# Antibody contacts with a CRM domain-containing protein

The site on this CRM domain-containing protein was built largely from loops, bordered by helix and strand, with charged, polar and hydrophobic groups lying close together. Covering such a surface means displacing water and compensating for the hydrogen bonds lost with it. All structures and binding changes described here came from computation, not experiment.

Target sequence: MLTSKQRAKLKSIASTADTIGQIGKLGLNDTTYEQVSQALAARELVKYRVLETCPLSPREAAELLAEKTGAQVVQVIGSRIVLYRPNPEKPVIQL

Starting antibody Fv: VH: QVQLVQSGAEVKKPGASVKVSCKASGYKFTSSGINWMRQAPGQGLEWMGQINSNTGKPTYADKFQGRVTFTLDTSISTAYMELSRLRSDDTAVYYCARMIYDLSTHELESIWGQGTLVTVSS VL: DVVMTQSPLSLPVTLGQPASISCRSSQSLNPLNGVPQLHWYLQKPGQSPQLLIYEISKRASGVPDRFSGSGSGTDFTLKISRVEAEDVGVYYCMQDGFERDTFGQGTKLEIK

Predicted complex (target, then binder):
Amino acid sequence: MLTSKQRAKLKSIASTADTIGQIGKLGLNDTTYEQVSQALAARELVKYRVLETCPLSPREAAELLAEKTGAQVVQVIGSRIVLYRPNPEKPVIQL
Amino acid sequence: QVQLVQSGAEVKKPGASVKVSCKASGYKFTSSGINWMRQAPGQGLEWMGQINSNTGKPTYADKFQGRVTFTLDTSISTAYMELSRLRSDDTAVYYCARMIYDLSTHELESIWGQGTLVTVSS
Amino acid sequence: DVVMTQSPLSLPVTLGQPASISCRSSQSLNPLNGVPQLHWYLQKPGQSPQLLIYEISKRASGVPDRFSGSGSGTDFTLKISRVEAEDVGVYYCMQDGFERDTFGQGTKLEIK
């Protein structure tokens, strides 16, 4: 889906993006999927912290969130995950 | 069928340590963390911390930092809480609990052990 | 740590009447700060605590619909529309939206 060039651009944007939420010890549920989907619709690229109390690894959490929200995993570095989902009706990021 | 069974009541003297066990059954032990709480007689619930059953990494409440240690034995699906340098105000019922969203129902599952009374008296 | 403050701490209620318990957090528990992270527990006499309400307003499995939760930000409320004898016990609000969990002080509900 994303080219290597597009992915590199997203990683560059992600390096300065704010962490907007976190995933804690209870793991993931439908409430979390809806909140992430809403954030993706507004921002197209979102960064979350996966707390050490979370039973899912950062990679597992990123992959499940991407699956449930229709996003792509851009990056997993340490405890941070970055997801991308374009919004053609309200584009924010030009690739 | 998810069940947490704790070790029996203990009587300790001030300055001693106590180690409470919490044996899990009915689920994959590494799928959720184990929380530890206590409740002094006639008092409210107090969170002591939790241990990630997958990584073995604990998180402690500030009040207990330096006195409490959480450990696991994954081979027998058991979590442990050890509290050192006991004082009389550590007399309480100690609980372990599993708190996790169920992956299929997305409901919060909160299963508590039966509690372990620890009495600290001279 | 986030301080959870309940009121009242003692709640005598006549059978069949409504009851309301307040919980206030020292920091906002907004959903966009993570998962909605305010839960209610009931500890019946001689028992371990049991989950009543999770994520502010969702009833746990087996909890009667006379229990409801509401609130946002720092202010949260548990309501019982008609108190029954089996509702006696201590009610706790609890937050788990930060690194460290905290409970409220508890509200003892009893039949007068």

Numbering is sequential along each chain. Antibody residues are marked heavy or light, and unmarked residues belong to the target. Each trial was made from, and compared with, the incumbent, the best design so far.

## 1. Heavy His106

Heavy p.His106Asp replaced a CDR-H3 histidine that rested against Asp30 on the target helix. The variant scored below the incumbent and could not be placed confidently. Repulsion between neighbouring carboxylates was a likely cause.

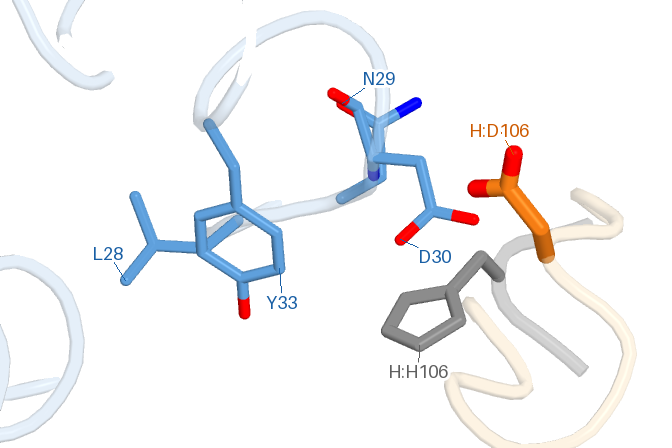
Heavy p.His106Asp overlaid on the incumbent's pose near Asn29 and Asp30, with the old side chain gray, the new orange and target residues blue. The close-ups each come from a single predicted structure, whose polar contacts are dashed; the text counts only contacts that most of the models share.

## 2. Heavy Ser31

Heavy p.Ser31Ala removed the hydroxyl from a CDR-H1 residue that only grazed Pro55. Predicted binding was reduced, and no reliable complex emerged. So faint a contact did not explain the loss.

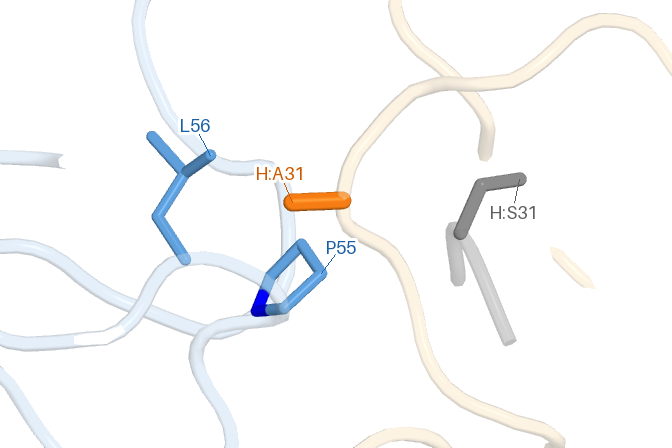
Heavy p.Ser31Ala overlaid on the incumbent's pose near Pro55 and Leu56.

## 3. Heavy Asn35

Heavy p.Asn35Gln lengthened a CDR-H1 amide that hydrogen-bonded to Lys25. The edit was expected to hurt. The resulting pose was uncertain, but the extra methylene may have carried the amide out of bonding position.

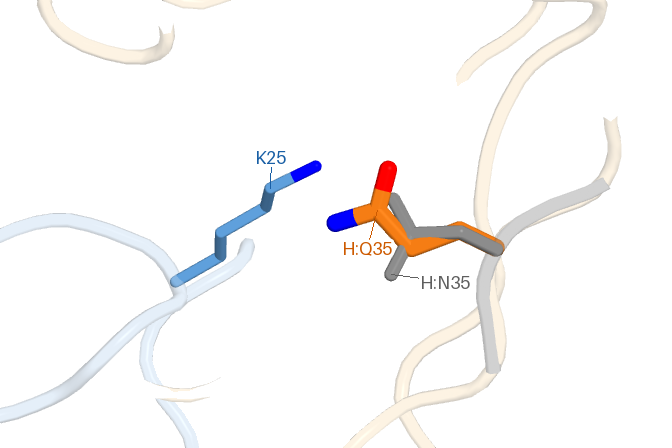
Heavy p.Asn35Gln overlaid on the incumbent's pose beside Lys25.

## 4. Heavy Ile100 and light Asp101

Heavy p.Ile100Trp / light p.Asp101Tyr replaced an isoleucine touching Leu26 and Pro55 and an aspartate salt-bridged to Lys25. The pair scored below the incumbent, without a dependable pose. Crowding or the missing charge could have been responsible.

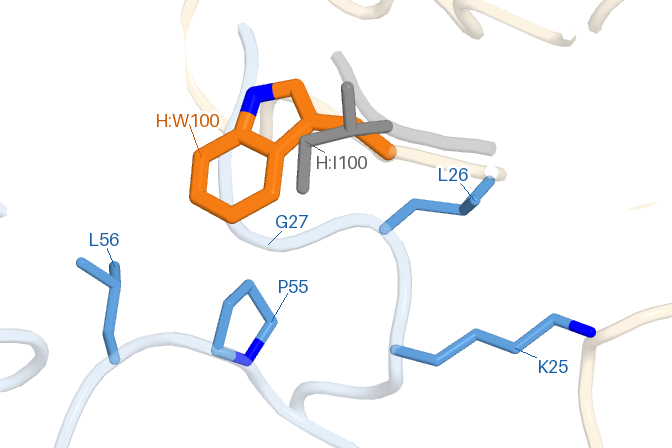
Heavy p.Ile100Trp overlaid on the incumbent's pose near Lys25, Leu26 and Pro55.

## 5. Heavy Tyr101

Heavy p.Tyr101Ser shortened a CDR-H3 residue that lay against Leu26, Leu28 and Asn29 and shared a backbone hydrogen bond with Leu26. Predicted binding was reduced, and placement became uncertain. Serine could make the same backbone bond, so the ring's packing probably mattered.

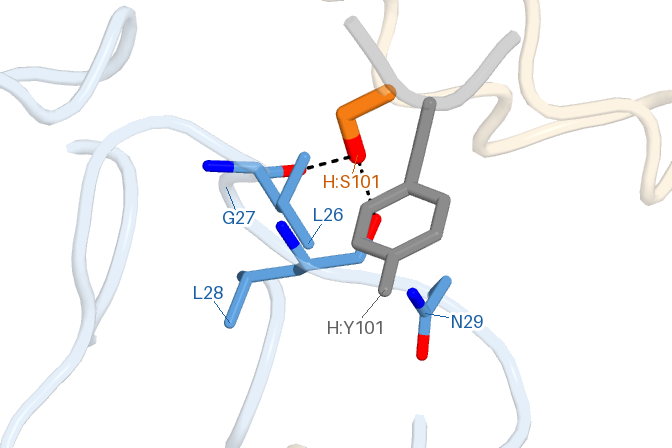
Heavy p.Tyr101Ser beside Leu26, Leu28 and Asn29.

## 6. Light Leu32

Light p.Leu32Val trimmed a CDR-L1 side chain that brushed Ile20 and Gly21. Predicted binding was essentially unchanged, and the incumbent stayed. Valine settled against Ile20, suggesting that either aliphatic residue suited this spot.

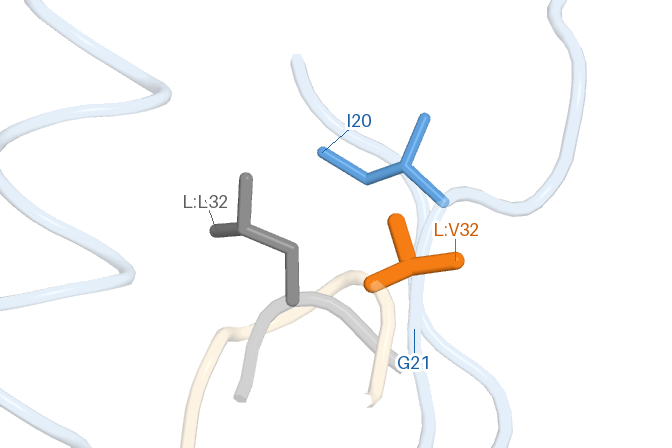
Light p.Leu32Val beside Ile20 and Gly21.

## 7. Light Glu55

Light p.Glu55His replaced a CDR-L2 glutamate hydrogen-bonded to Asn29 and Thr31. This edit was expected to hurt, and it left the binding mode unresolved. An imidazole probably could not match the carboxylate's reach and geometry as an acceptor.

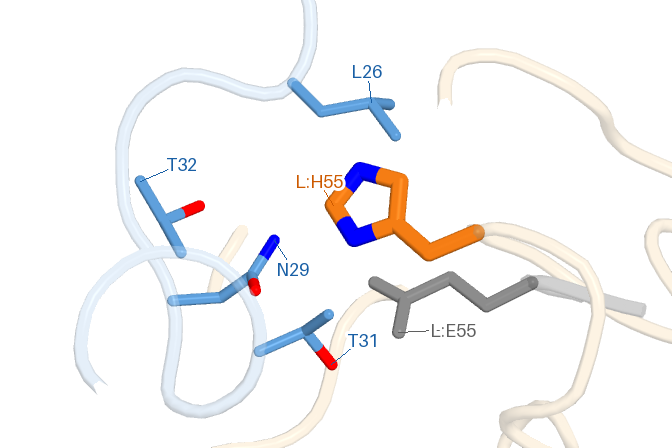
Light p.Glu55His near Asn29 and Thr31.

## 8. Light Val35

Light p.Val35Ile enlarged a CDR-L1 residue in contact with Thr32. The variant scored below the incumbent, still the starting design, and gave no trustworthy pose. Extra hydrocarbon may have fitted poorly against this polar stretch of helix.

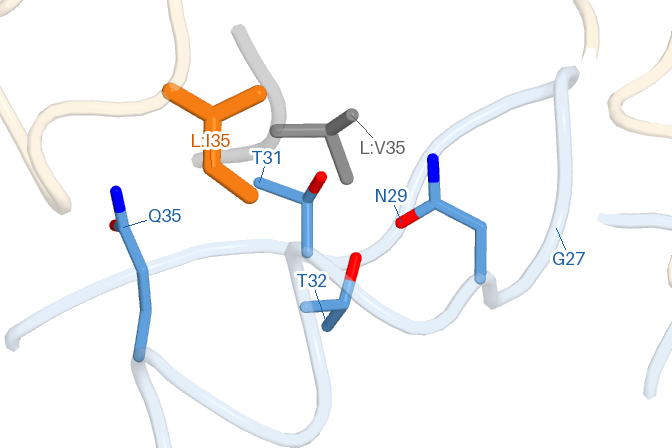
Light p.Val35Ile near Asn29, Thr31 and Thr32.

## 9. Light Asp96

Light p.Asp96Ile replaced a CDR-L3 aspartate that lay against Lys25 without forming a salt bridge. Predicted binding was greatly improved, and the variant became the incumbent. Isoleucine contacted both Lys25 and Leu26, while heavy His106 gained hydrogen bonds to Asn29 and Asp30. A hydrophobic group likely suited the leucine and the lysine's aliphatic stem better than a carboxylate, which is costly to desolvate.

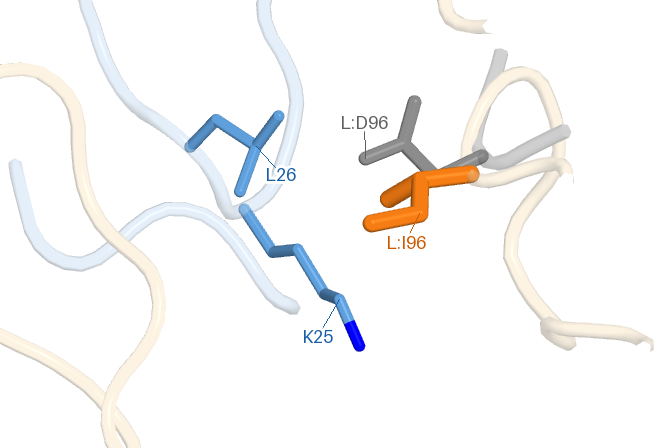
Light p.Asp96Ile beside Lys25 and Leu26.

## 10. Light Asp101

Light p.Asp101Gln neutralized the CDR-L3 residue salt-bridged to Lys25. The variant scored far below the incumbent and lacked a reliable pose. Unlike the acid at light position 96, this one appeared necessary to balance the lysine's charge.

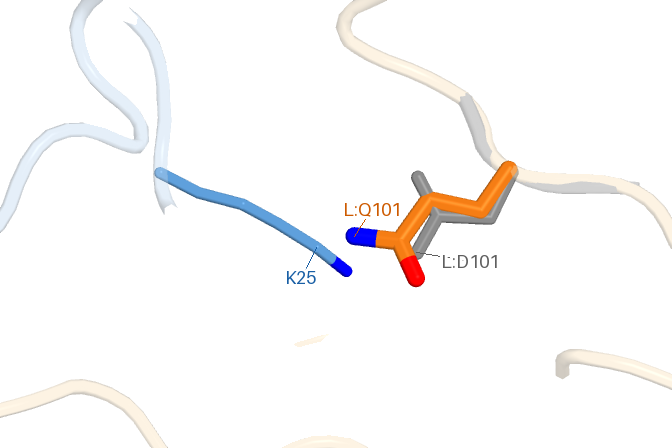
Light p.Asp101Gln overlaid on the incumbent's pose beside Lys25.

## 11. Heavy Gln50

Heavy p.Gln50Ser shortened a CDR-H2 residue resting against Thr53. Predicted binding was reduced. Serine merely skimmed Lys25, and backbone hydrogen bonds from heavy His106 to Asn29 and light Gly97 to Gln22 disappeared. Glutamine's reach may have helped seat the wider interface.

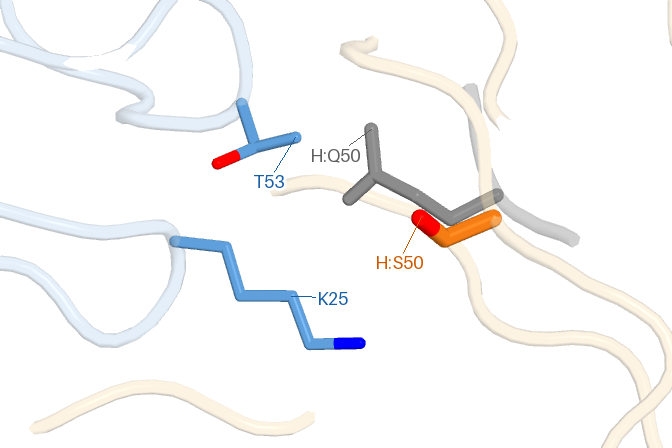
Heavy p.Gln50Ser near Lys25 and Thr53.

## 12. Heavy His106

Heavy p.His106Asp recurred, now replacing a histidine that touched Asp30, hydrogen-bonded to its backbone, and bonded to Asn29 through its own. The edit was expected to hurt badly, and placement was again uncertain. Repulsion from Asp30 remained plausible, with more contacts at stake this time.

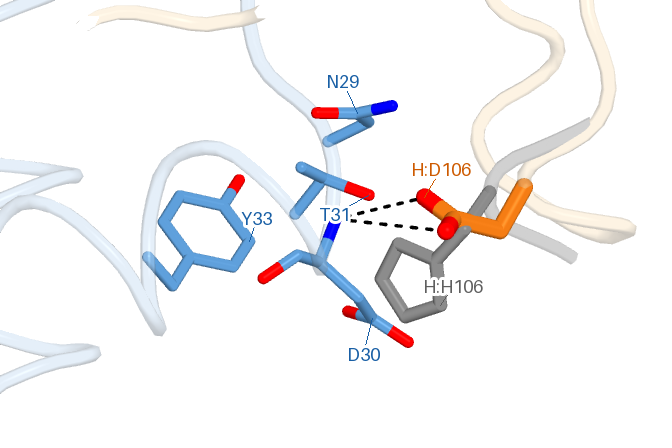
Heavy p.His106Asp near Asn29, Asp30 and Tyr33.

## 13. Light Val35 and Phe98

Light p.Val35Asn / p.Phe98Gly changed a valine that touched Thr31 and Thr32, its backbone bonded to Gln35, and a phenylalanine without a persistent target contact. The pair scored above the incumbent and was carried forward. Asparagine hydrogen-bonded to Asn29 and Thr32 while still touching Thr31, and the glycine backbone bonded to Thr53. Better polar matching, a more flexible CDR-L3, or both could have helped.

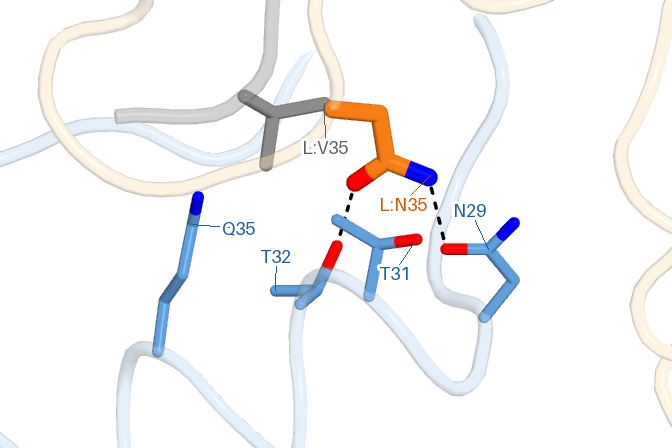
Light p.Val35Asn near Asn29, Thr31, Thr32 and Gln35.

## 14. Light Gly34

Light p.Gly34Leu added a side chain where the CDR-L1 backbone hydrogen-bonded to Gln35. Scoring far above the incumbent, the variant took its place. Leucine nestled against Thr32 and Tyr48, and light Leu32 and light Asn33 gained hydrogen bonds to Gln22, although heavy His106 lost contact with Tyr33. The leucine probably filled space between helix and strand and steadied its own loop.

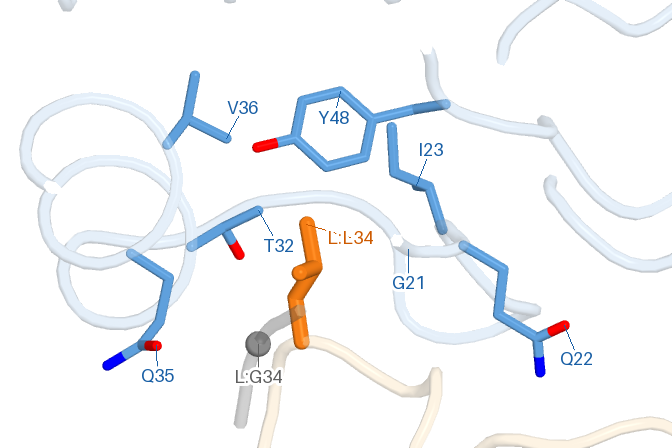
Light p.Gly34Leu near Gln22, Thr32, Gln35 and Tyr48.

## 15. Light Ile96 and Glu99

Light p.Ile96Leu / p.Glu99Asp altered the isoleucine against Lys25 and Leu26 and a glutamate in marginal contact with Arg49, Leu51 and Thr53. With predicted binding about unchanged, neither edit was kept. Leucine retained the same partners, and aspartate only grazed Thr53. Hydrophobicity seemed to matter more than exact shape at light position 96, though offsetting effects were possible.

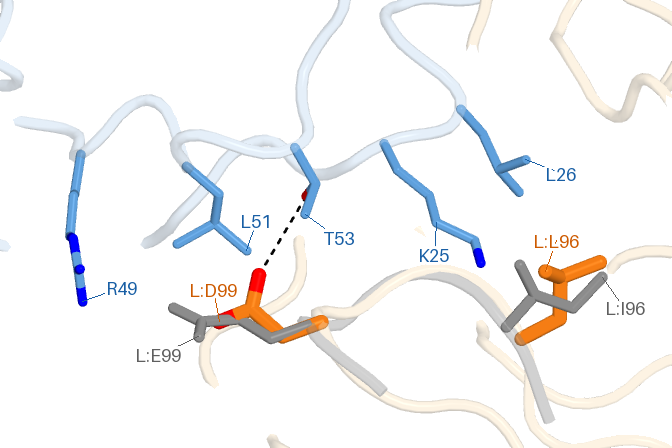
Light p.Ile96Leu / p.Glu99Asp near Lys25, Leu26 and Thr53.

## 16. Heavy Asn35 and light Leu34

Heavy p.Asn35Gln / light p.Leu34Val changed the amide bonded to Lys25 and the leucine against Thr32 and Tyr48. Together they were expected to hurt. Glutamine scarcely reached Lys25, whereas valine contacted Gly21, Thr32, Gln35 and Tyr48 and shared a backbone hydrogen bond with Gln22. The heavy edit, unfavorable alone in trial 3, was the likelier cause; valine's own effect remained unknown.

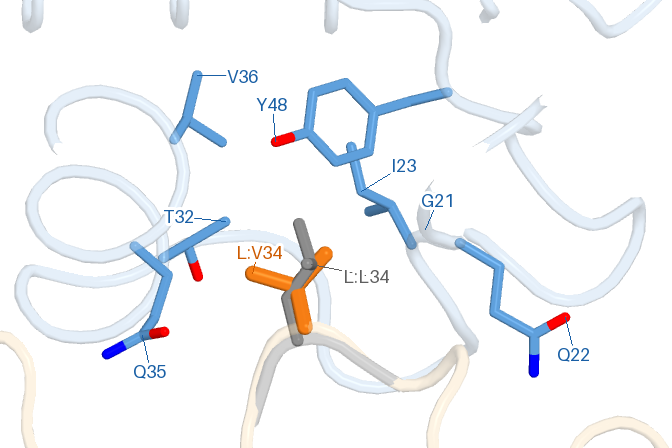
Light p.Leu34Val near Gln22, Thr32 and Tyr48.

## 17. Heavy Ser32 and Asn54

Heavy p.Ser32Trp / p.Asn54His replaced a serine that brushed Pro55 and an asparagine hydrogen-bonded to that proline's backbone. Predicted binding was sharply reduced, with no convincing complex. Tryptophan's bulk, loss of the hydrogen bond, or both may have been responsible.

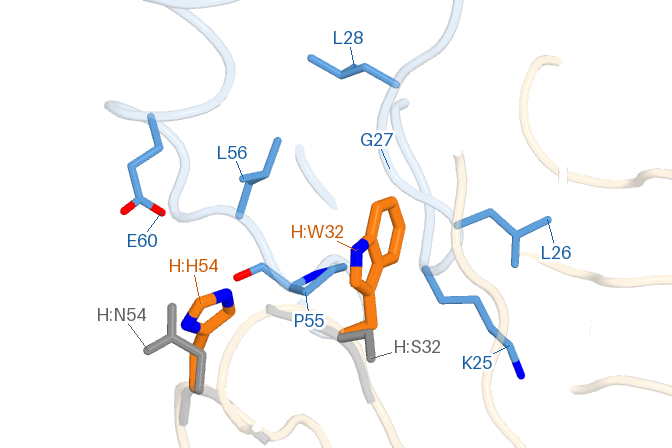
Heavy p.Ser32Trp / p.Asn54His overlaid on the incumbent's pose near Leu26, Pro55 and Leu56.

## 18. Heavy Leu108

Heavy p.Leu108Val shortened a CDR-H3 side chain touching Leu26. The variant scored far below the incumbent. Valine made no lasting contact, and heavy Ile100 and heavy Tyr101 also lost Leu26, including the backbone bond. New contacts from heavy Met99 to Leu26 and light Asn33 to Gln22 did not compensate. Leucine's length probably held the cluster around Leu26 together.

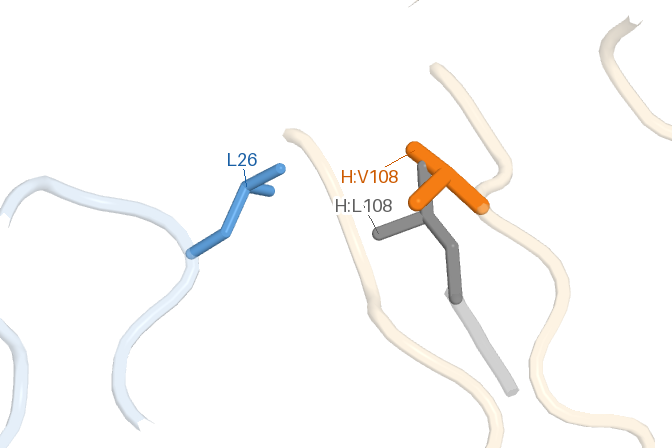
Heavy p.Leu108Val beside Leu26.

## What the target wanted

The best design came from trial 14. It carried light p.Gly34Leu / p.Val35Asn / p.Asp96Ile / p.Phe98Gly and scored far above the start.

Final sequence: VH: QVQLVQSGAEVKKPGASVKVSCKASGYKFTSSGINWMRQAPGQGLEWMGQINSNTGKPTYADKFQGRVTFTLDTSISTAYMELSRLRSDDTAVYYCARMIYDLSTHELESIWGQGTLVTVSS VL: DVVMTQSPLSLPVTLGQPASISCRSSQSLNPLNLNPQLHWYLQKPGQSPQLLIYEISKRASGVPDRFSGSGSGTDFTLKISRVEAEDVGVYYCMQIGGERDTFGQGTKLEIK

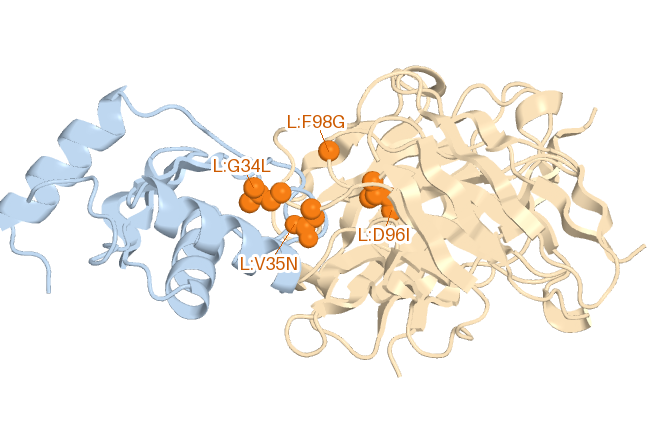
The final complex, with the target pale blue, the antibody pale orange and side chains differing from the start as orange spheres.

The predictions favored an interface centred on Lys25 and Leu26. The lysine was served by an acid at light 101, a short amide at heavy 35 and a longer one at heavy 50. Leu26 was surrounded by heavy Ile100, heavy Tyr101, heavy Leu108 and an aliphatic side chain at light 96.

Along the helix, they favored leucine at light 34, reaching toward Tyr48, and hydrogen-bonding partners in light Glu55 and heavy His106. Light Asn35 fitted this pattern, though it was assessed only alongside light Gly98.

They argued against placing an acid at heavy 106 or light 96, neutralizing light Asp101, shortening heavy Tyr101 or heavy Leu108, and, more tentatively, adding bulky rings near Pro55.